# Interface replacements in a minibinder against a DUF59 domain protein

A methionine near the C terminus of the target, a DUF59 domain-containing protein from a Chloroflexota bacterium, lay among side chains from the first two helices of a 91-residue minibinder. All structures and binding outcomes described here were predicted by computation, and none was measured in an assay.

Target sequence: MSEQTVSREDVIAVLEGVLDPELHLDIWNLGLVYEVKPDAGKVDIEMTLTSPMCPYGPQLISETQRSVEEMEKVDEVNIEIVWDPPWSMDMMSEDLKFMLGRG

Starting binder sequence: SKKEELERLLERLKNVEPGPRLKIAVMAANAMLVLEFGFNYGKDSEKGRRASALWKKIYDRKNQSEEERERNIEELREVFIEIMEEKIAEL

Backbone model:
Amino acid sequence: MSEQTVSREDVIAVLEGVLDPELHLDIWNLGLVYEVKPDAGKVDIEMTLTSPMCPYGPQLISETQRSVEEMEKVDEVNIEIVWDPPWSMDMMSEDLKFMLGRG
Amino acid sequence: SKKEELERLLERLKNVEPGPRLKIAVMAANAMLVLEFGFNYGKDSEKGRRASALWKKIYDRKNQSEEERERNIEELREVFIEIMEEKIAEL
């Protein structure tokens, strides 16, 4: 069994611990993370921000990168910020949307 | 109406069982207050500062037991009940 492989689920668990500093909710449940692609010791992440005007964007990107880089067996993290599609409340997790009455 | 939506969510928050569903309920309360009612976690709000501190503890997965996390989530429920009741009273 190879212990050199990081799983997508392991990365997601870390992302559930990274808070948007404006909303105080994790970036995974908010739906800010559009893609997570682990490949051996490399993790590529595609994510967005709640607004292009968010003053906390660099802080959030830095915290996300640091959090995933701290994972055992992760050697490289690449984060790409994308703006299309723009984020909306509909991108929140299904459990969160259901509780809000949107699902 | 927005007030009725907030009242329904408050009732859910008061009645949800401890555990994963409670965390989601508190997350929903937070999202509604911030995104739809402009709630500000600024330093000028005692309840906002308390909520912010609790969220930081809850998300600090490396340095807390499951029991501590559950207690912090329960405390956060109480804070959000107070915040939502105050907001409803203003509407």

Besides this methionine, Met99, and its neighbour Leu100, the site included a target loop bearing Leu23, His24, Leu25 and Asp26. Each binder mutant was made from the best design so far, termed the parent sequence, and compared with it.

## Helix 2 across the site

Mutant 1 combined p.Ile24Val and p.Ala28Glu in helix 2, where Ile24 had touched target Asp95 and Met99, and Ala28 target Met99 and Leu100. The pair was predicted to diminish binding greatly. No reliable bound arrangement emerged, possibly because glutamate forced a charge against nonpolar side chains, although the shorter valine may have contributed.

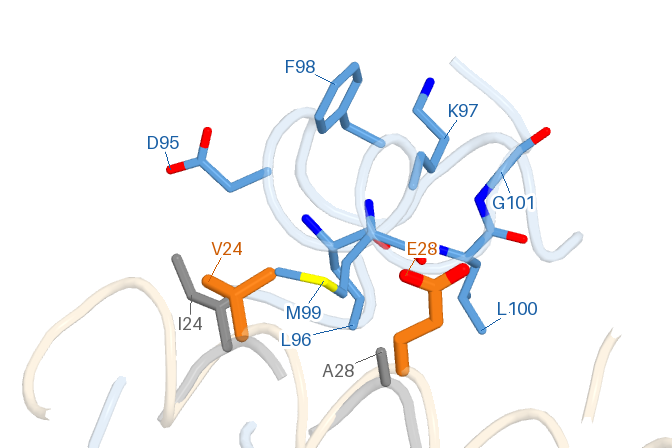
The p.Ile24Val and p.Ala28Glu mutant is laid onto the parent's pose near target Asp95, Met99 and Leu100, with old side chains gray, new ones orange and target residues blue. Only one of the repeated predictions is pictured each time, with dashes for its possible hydrogen bonds; the description keeps to bonds found in a majority of the models.

Mutant 2 paired p.Ile24Asn, again beside target Asp95 and Met99, with p.Leu35Phe, at a leucine contacting target Leu23 and Met89. Predicted binding was sharply diminished, and the binder could not be placed with confidence. Lost hydrophobic surface or crowding by the aromatic ring could have been responsible.

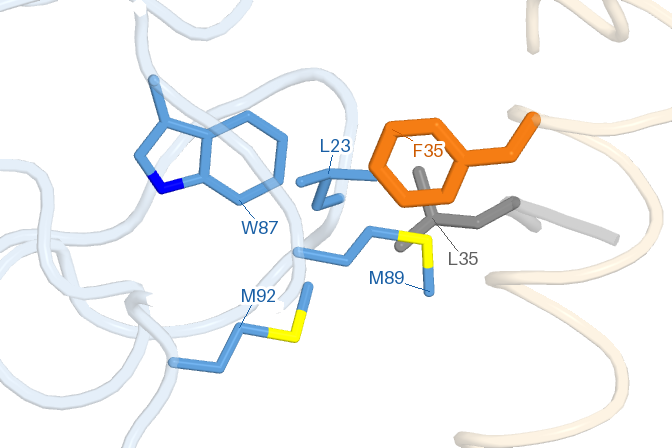
The p.Leu35Phe site is shown with target Leu23, Trp87, Met89 and Met92.

In mutant 3, p.Asn30Ser shortened a residue that hydrogen-bonded to the backbone of target Leu23 and rested against Leu25. This was predicted to boost binding greatly, and the mutant became the parent sequence. Serine kept both interactions, while binder Tyr41 gained packing against target Leu23, and binder Ser52 against target His24. Binder Tyr59 lost contact with target Glu16 and Gly17, and binder Lys62 lost its salt bridge to target Glu70. The smaller side chain probably let the target loop settle closer without sacrificing the hydrogen bond.

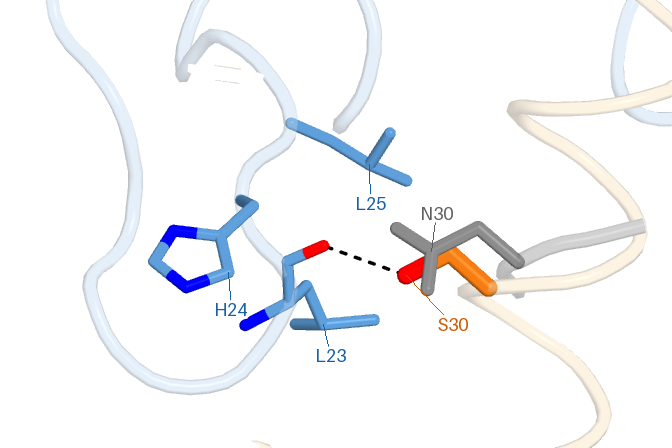
The p.Asn30Ser site is shown with target Leu23, His24 and Leu25.

## The flanks of the interface and helix 4

Mutant 4 carried p.Glu67Ala at a helix 4 position lacking any stable target contact. Predicted binding was essentially unchanged, and the replacement was not kept. Alanine likewise stayed clear of the target.

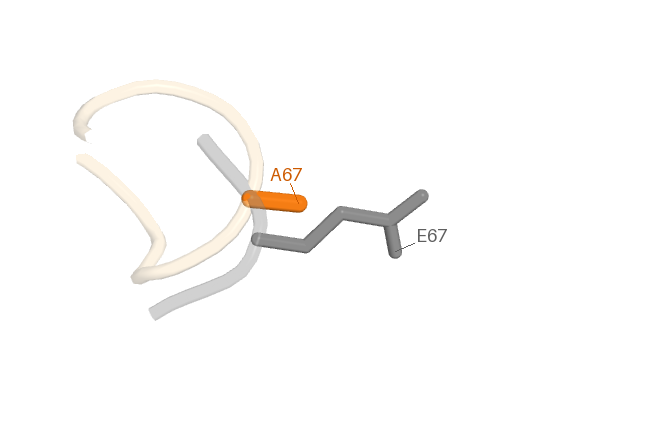
The p.Glu67Ala site is shown, with no target residue near enough to draw.

Mutant 5 joined p.Glu36Arg to p.Tyr41Asn. Binder Glu36 had grazed target Met89 and Arg102, while Tyr41, in a binder loop, had covered target Leu23 and His24. Together they were predicted to diminish binding severely. Arginine only grazed Met89; asparagine kept His24 and hydrogen-bonded to the backbone of target Glu22, but lost Leu23. Binder Ser30 and Trp55 also lost target Leu25. The new bond may have compensated poorly for aromatic packing, and charge reversal near target Arg102 may have added repulsion.

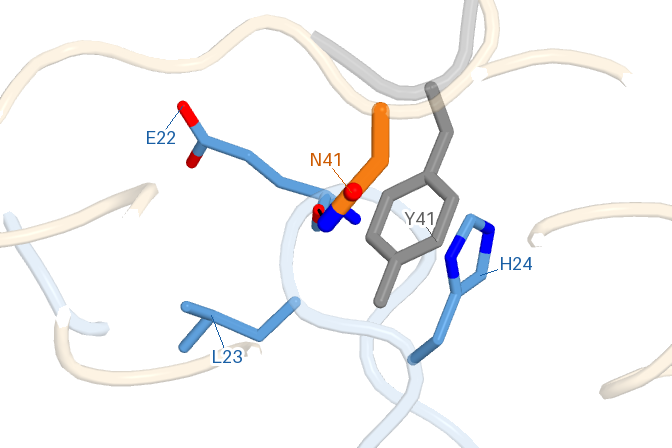
The p.Tyr41Asn site is shown with target Glu22, Leu23 and His24.

Mutant 6 contained p.Ala25Met, at an alanine touching target Met99, and p.Tyr59Arg in helix 3. The tyrosine had lain against target Leu19 and Asp26, hydrogen-bonding to the latter's backbone and side chain. Computed binding was greatly diminished, with no dependable complex. Either added bulk beside Met99 or loss of the tyrosine's bonds could explain this.

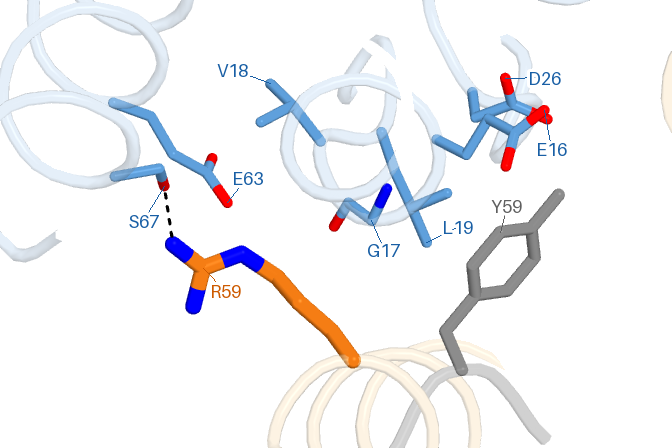
The p.Tyr59Arg site is shown with target residues including Glu16, Leu19 and Asp26.

Mutant 7 introduced p.Arg12Lys and p.Glu66Pro. Arg12 in helix 1 had packed against target Met99 and hydrogen-bonded to its backbone, whereas Glu66 in helix 4 had no lasting target partner. The pair left predicted binding about level and was not retained. Lysine, also a long cationic donor, reproduced the arginine's contacts, and proline remained outside the interface.

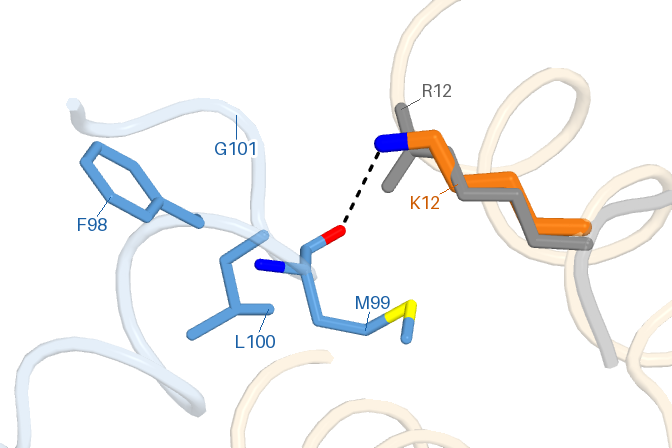
The p.Arg12Lys site is shown with target Phe98 through Gly101.

## Around the target's His24 loop and beyond

Mutant 8 combined p.Ser30Ile, at the serine engaging target Leu23 and Leu25, with p.Trp55Arg, at a helix 3 residue lying against target His24 and Leu25. These were predicted to diminish binding markedly. Isoleucine kept Leu25 but lacked a hydroxyl for the Leu23 backbone, and arginine hydrogen-bonded to His24 but lost Leu25. Binder Tyr41 also lost target Leu23, and binder Ser52 its hydrogen bond to His24, suggesting a poorer fit along the loop.

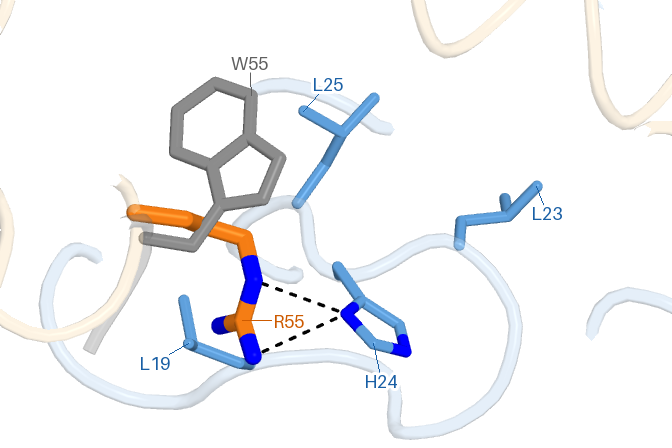
The p.Trp55Arg site is shown with target Leu19, Leu23, His24 and Leu25.

Mutant 9 combined p.Arg12Lys, at the contact with target Met99, and p.Trp55Leu, at the contact with target His24 and Leu25. The pair was predicted to boost binding, and both entered the parent sequence. Lysine preserved the Met99 interactions, and leucine packed against His24 alone. Binder Tyr59 now reached target Leu25, while binder Ser52 lost packing against His24. A smaller hydrophobic residue may have made room for Tyr59, although neither replacement was tested alone.

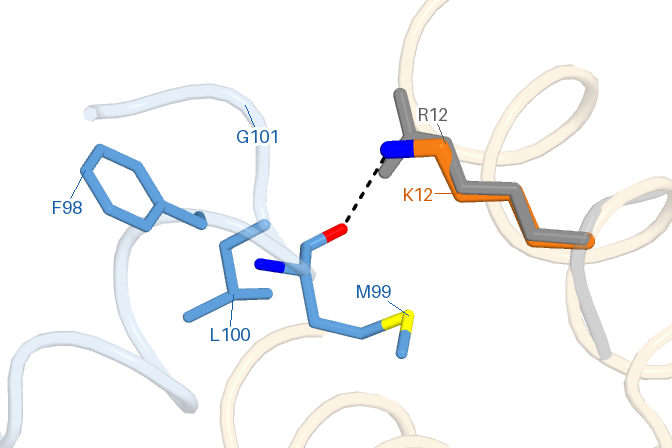
The p.Arg12Lys replacement is shown beside target Phe98, Met99, Leu100 and Gly101.

Mutant 10 repeated p.Glu67Ala in the new parent sequence, where the glutamate still made no persistent target contact. No appreciable change in binding was predicted. Alanine made no such contact either and was not carried forward.

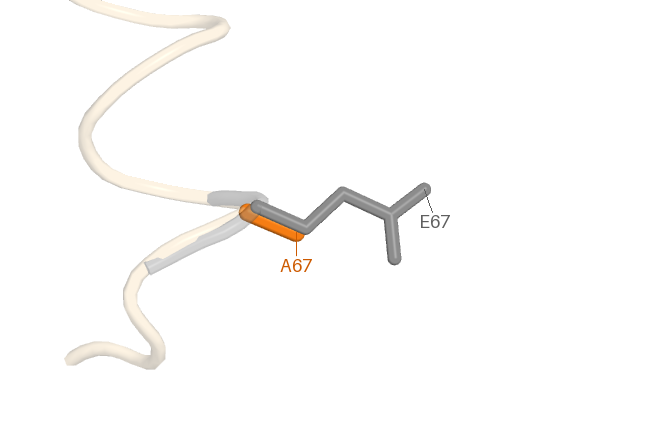
The p.Glu67Ala replacement is shown without target residues, none being close.

In mutant 11, p.Ala31Val enlarged a helix 2 residue that had only brushed target Leu23, Leu25 and Leu100. Modelled binding stayed about the same, so the parent sequence stood. Valine packed against target Met92 and Leu100, suggesting that there was room for it but little to gain.

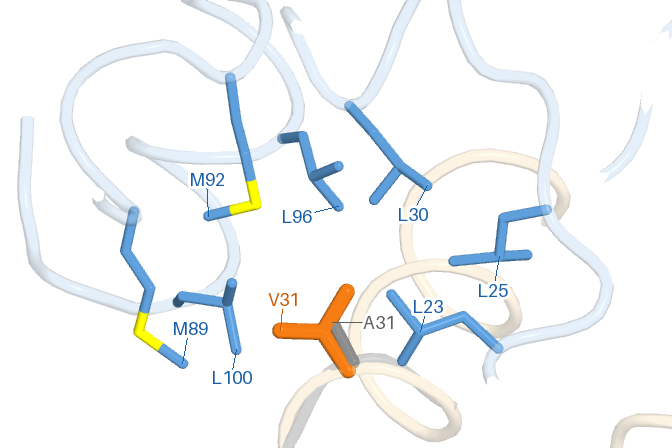
The p.Ala31Val site is shown with target residues including Leu23, Leu25, Met92 and Leu100.

## Around target Met99 and the binder's periphery

Mutant 12 carried p.Leu9Val, at a helix 1 leucine touching target Met99, and p.Arg61His, at a loop residue that by then had no stable target contact. The combination was predicted to diminish binding. Valine met target Leu100 instead, histidine found no partner, and binder Lys12 gained a hydrogen bond to the backbone of target Phe98. The shorter valine may have left Met99 less well covered.

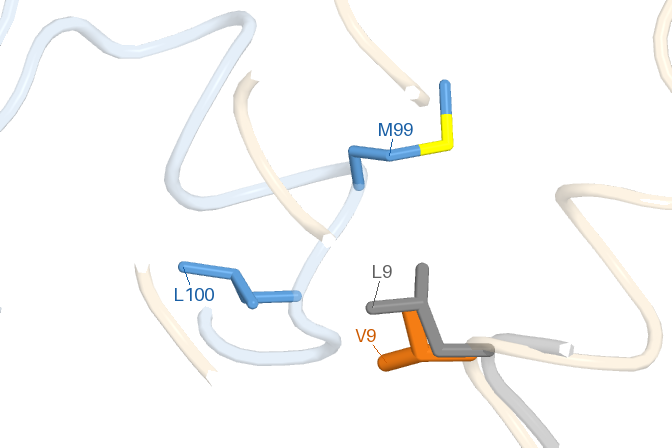
The p.Leu9Val site is shown with target Met99 and Leu100.

Mutant 13 paired p.Arg21Lys, at a helix 2 residue skimming target Met99, with p.Leu55Arg, at the leucine against target His24. Predicted binding was strongly diminished. Lysine formed a salt bridge with target Asp95, but arginine left His24 and scarcely reached target Leu19. Binder Ile24 lost target Met99, binder Met27 lost target Asn29, and binder Ser30 lost its hydrogen bond. As in mutant 8, a charge at position 55 appeared ill suited, though it was never isolated.

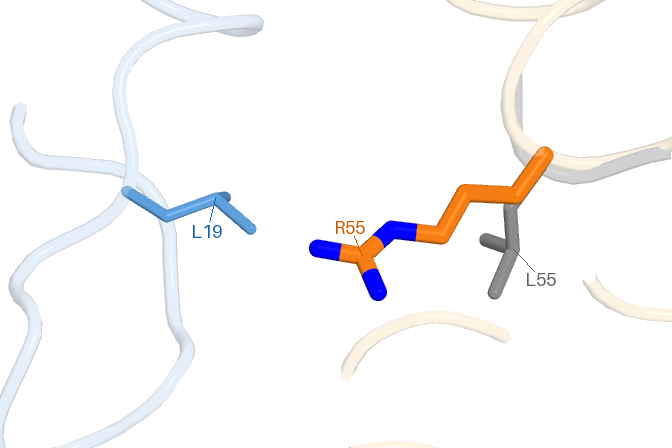
The p.Leu55Arg site is shown with target Leu19, the old binder laid onto the new pose.

Mutant 14 altered the leucine beside target Met99 through p.Leu9Met alone. This was predicted to diminish binding. The new side chain still touched Met99, but binder Lys12 no longer packed there. Leucine's particular shape may have fitted this corner better than either methionine or valine.

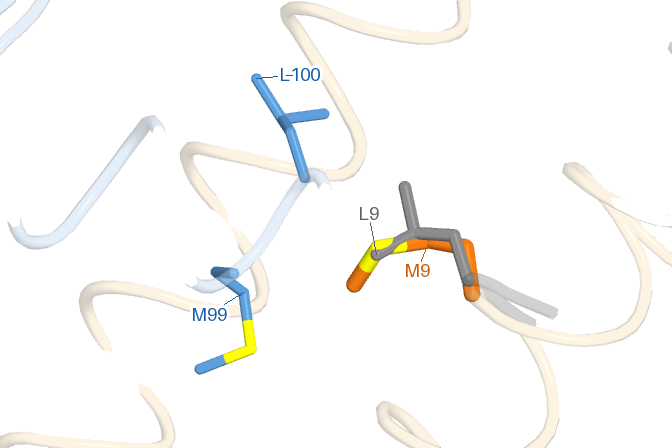
The p.Leu9Met site is shown with target Met99 and Leu100.

In mutant 15, p.Ala28Met lengthened the residue facing target Met99 and Leu100. Binding was predicted to diminish drastically, and no credible docked structure resulted. Since an uncharged replacement fared poorly, as the glutamate-bearing mutant had, limited space was the likely constraint.

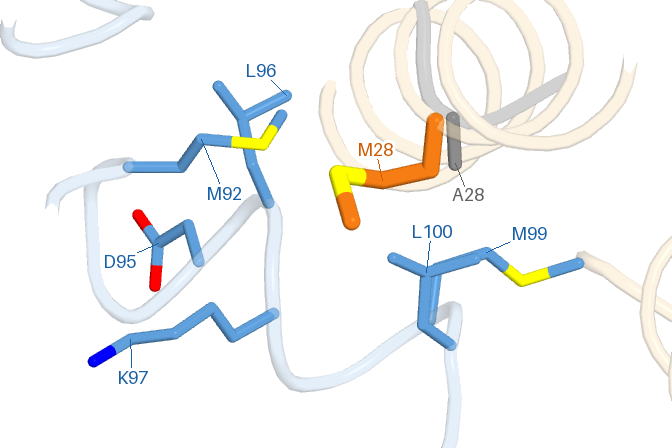
The p.Ala28Met site is shown with target residues including Leu96, Met99 and Leu100.

## Beside target Leu23 and Leu19

Mutant 16 placed p.Val34Lys in helix 2, where valine had abutted target Leu23. The replacement greatly diminished computed binding. Lysine lay against target Glu22 and Leu23 without forming a salt bridge, while binder Ser30 lost target Leu25 and binder Leu35 lost target Trp87. A long, charged side chain probably disturbed this nonpolar cluster.

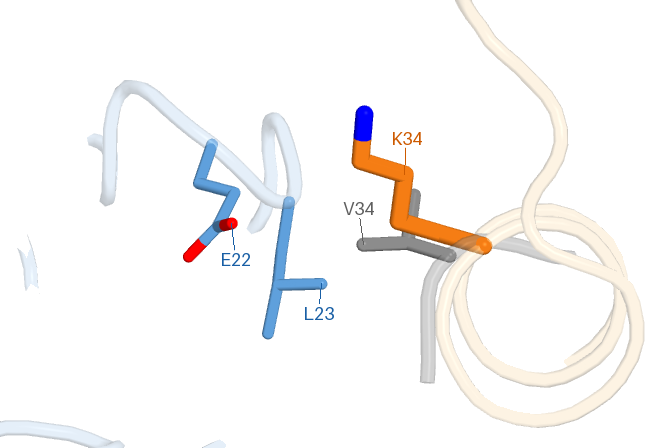
The p.Val34Lys site is shown with target Glu22 and Leu23.

Mutant 17 combined p.Lys56Leu, at a helix 3 residue grazing target Leu19 and His24, with p.Arg61His at the unengaged loop position. Predicted binding was little altered, and neither was kept. Leucine only grazed Leu19, and histidine again had no partner, which indirectly pointed to p.Leu9Val as the liability in mutant 12.

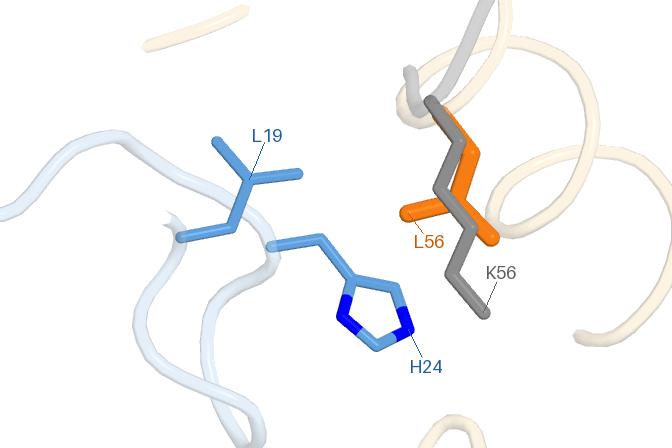
The p.Lys56Leu site is shown with target Leu19 and His24.

## The whole interface

The best design was mutant 9, carrying p.Arg12Lys, p.Asn30Ser and p.Trp55Leu. Together these were predicted to boost binding greatly over the start, with a confidently modelled interface.

Final binder sequence: SKKEELERLLEKLKNVEPGPRLKIAVMAASAMLVLEFGFNYGKDSEKGRRASALLKKIYDRKNQSEEERERNIEELREVFIEIMEEKIAEL

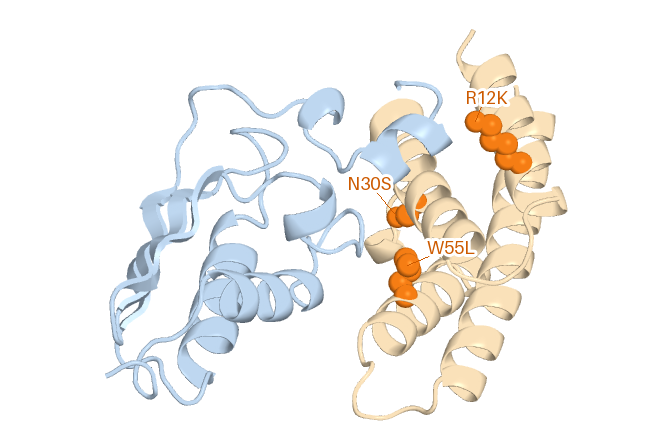
The final complex is shown with the target pale blue, the binder pale orange and side chains differing from the start as orange spheres.

Around target Met99 and Leu100, the predictions favored a close nonpolar surface of binder Leu9, Ile24, Ala25, Ala28 and Met32, with position 28 kept small and lysine or arginine at 12 bonding to the target backbone. Along the target's Leu23 to Asp26 loop, they favored a small hydrogen-bonding serine at binder position 30, aliphatic residues at 34, 35 and 55, and tyrosines at 41 and 59. They disfavored bulk at 28, lysine at 34 and methionine at 9. Arginine at 55 and replacement of either tyrosine also appeared best avoided, though that evidence came from paired replacements. The changes tried in helix 4, away from the target, offered no predicted gain.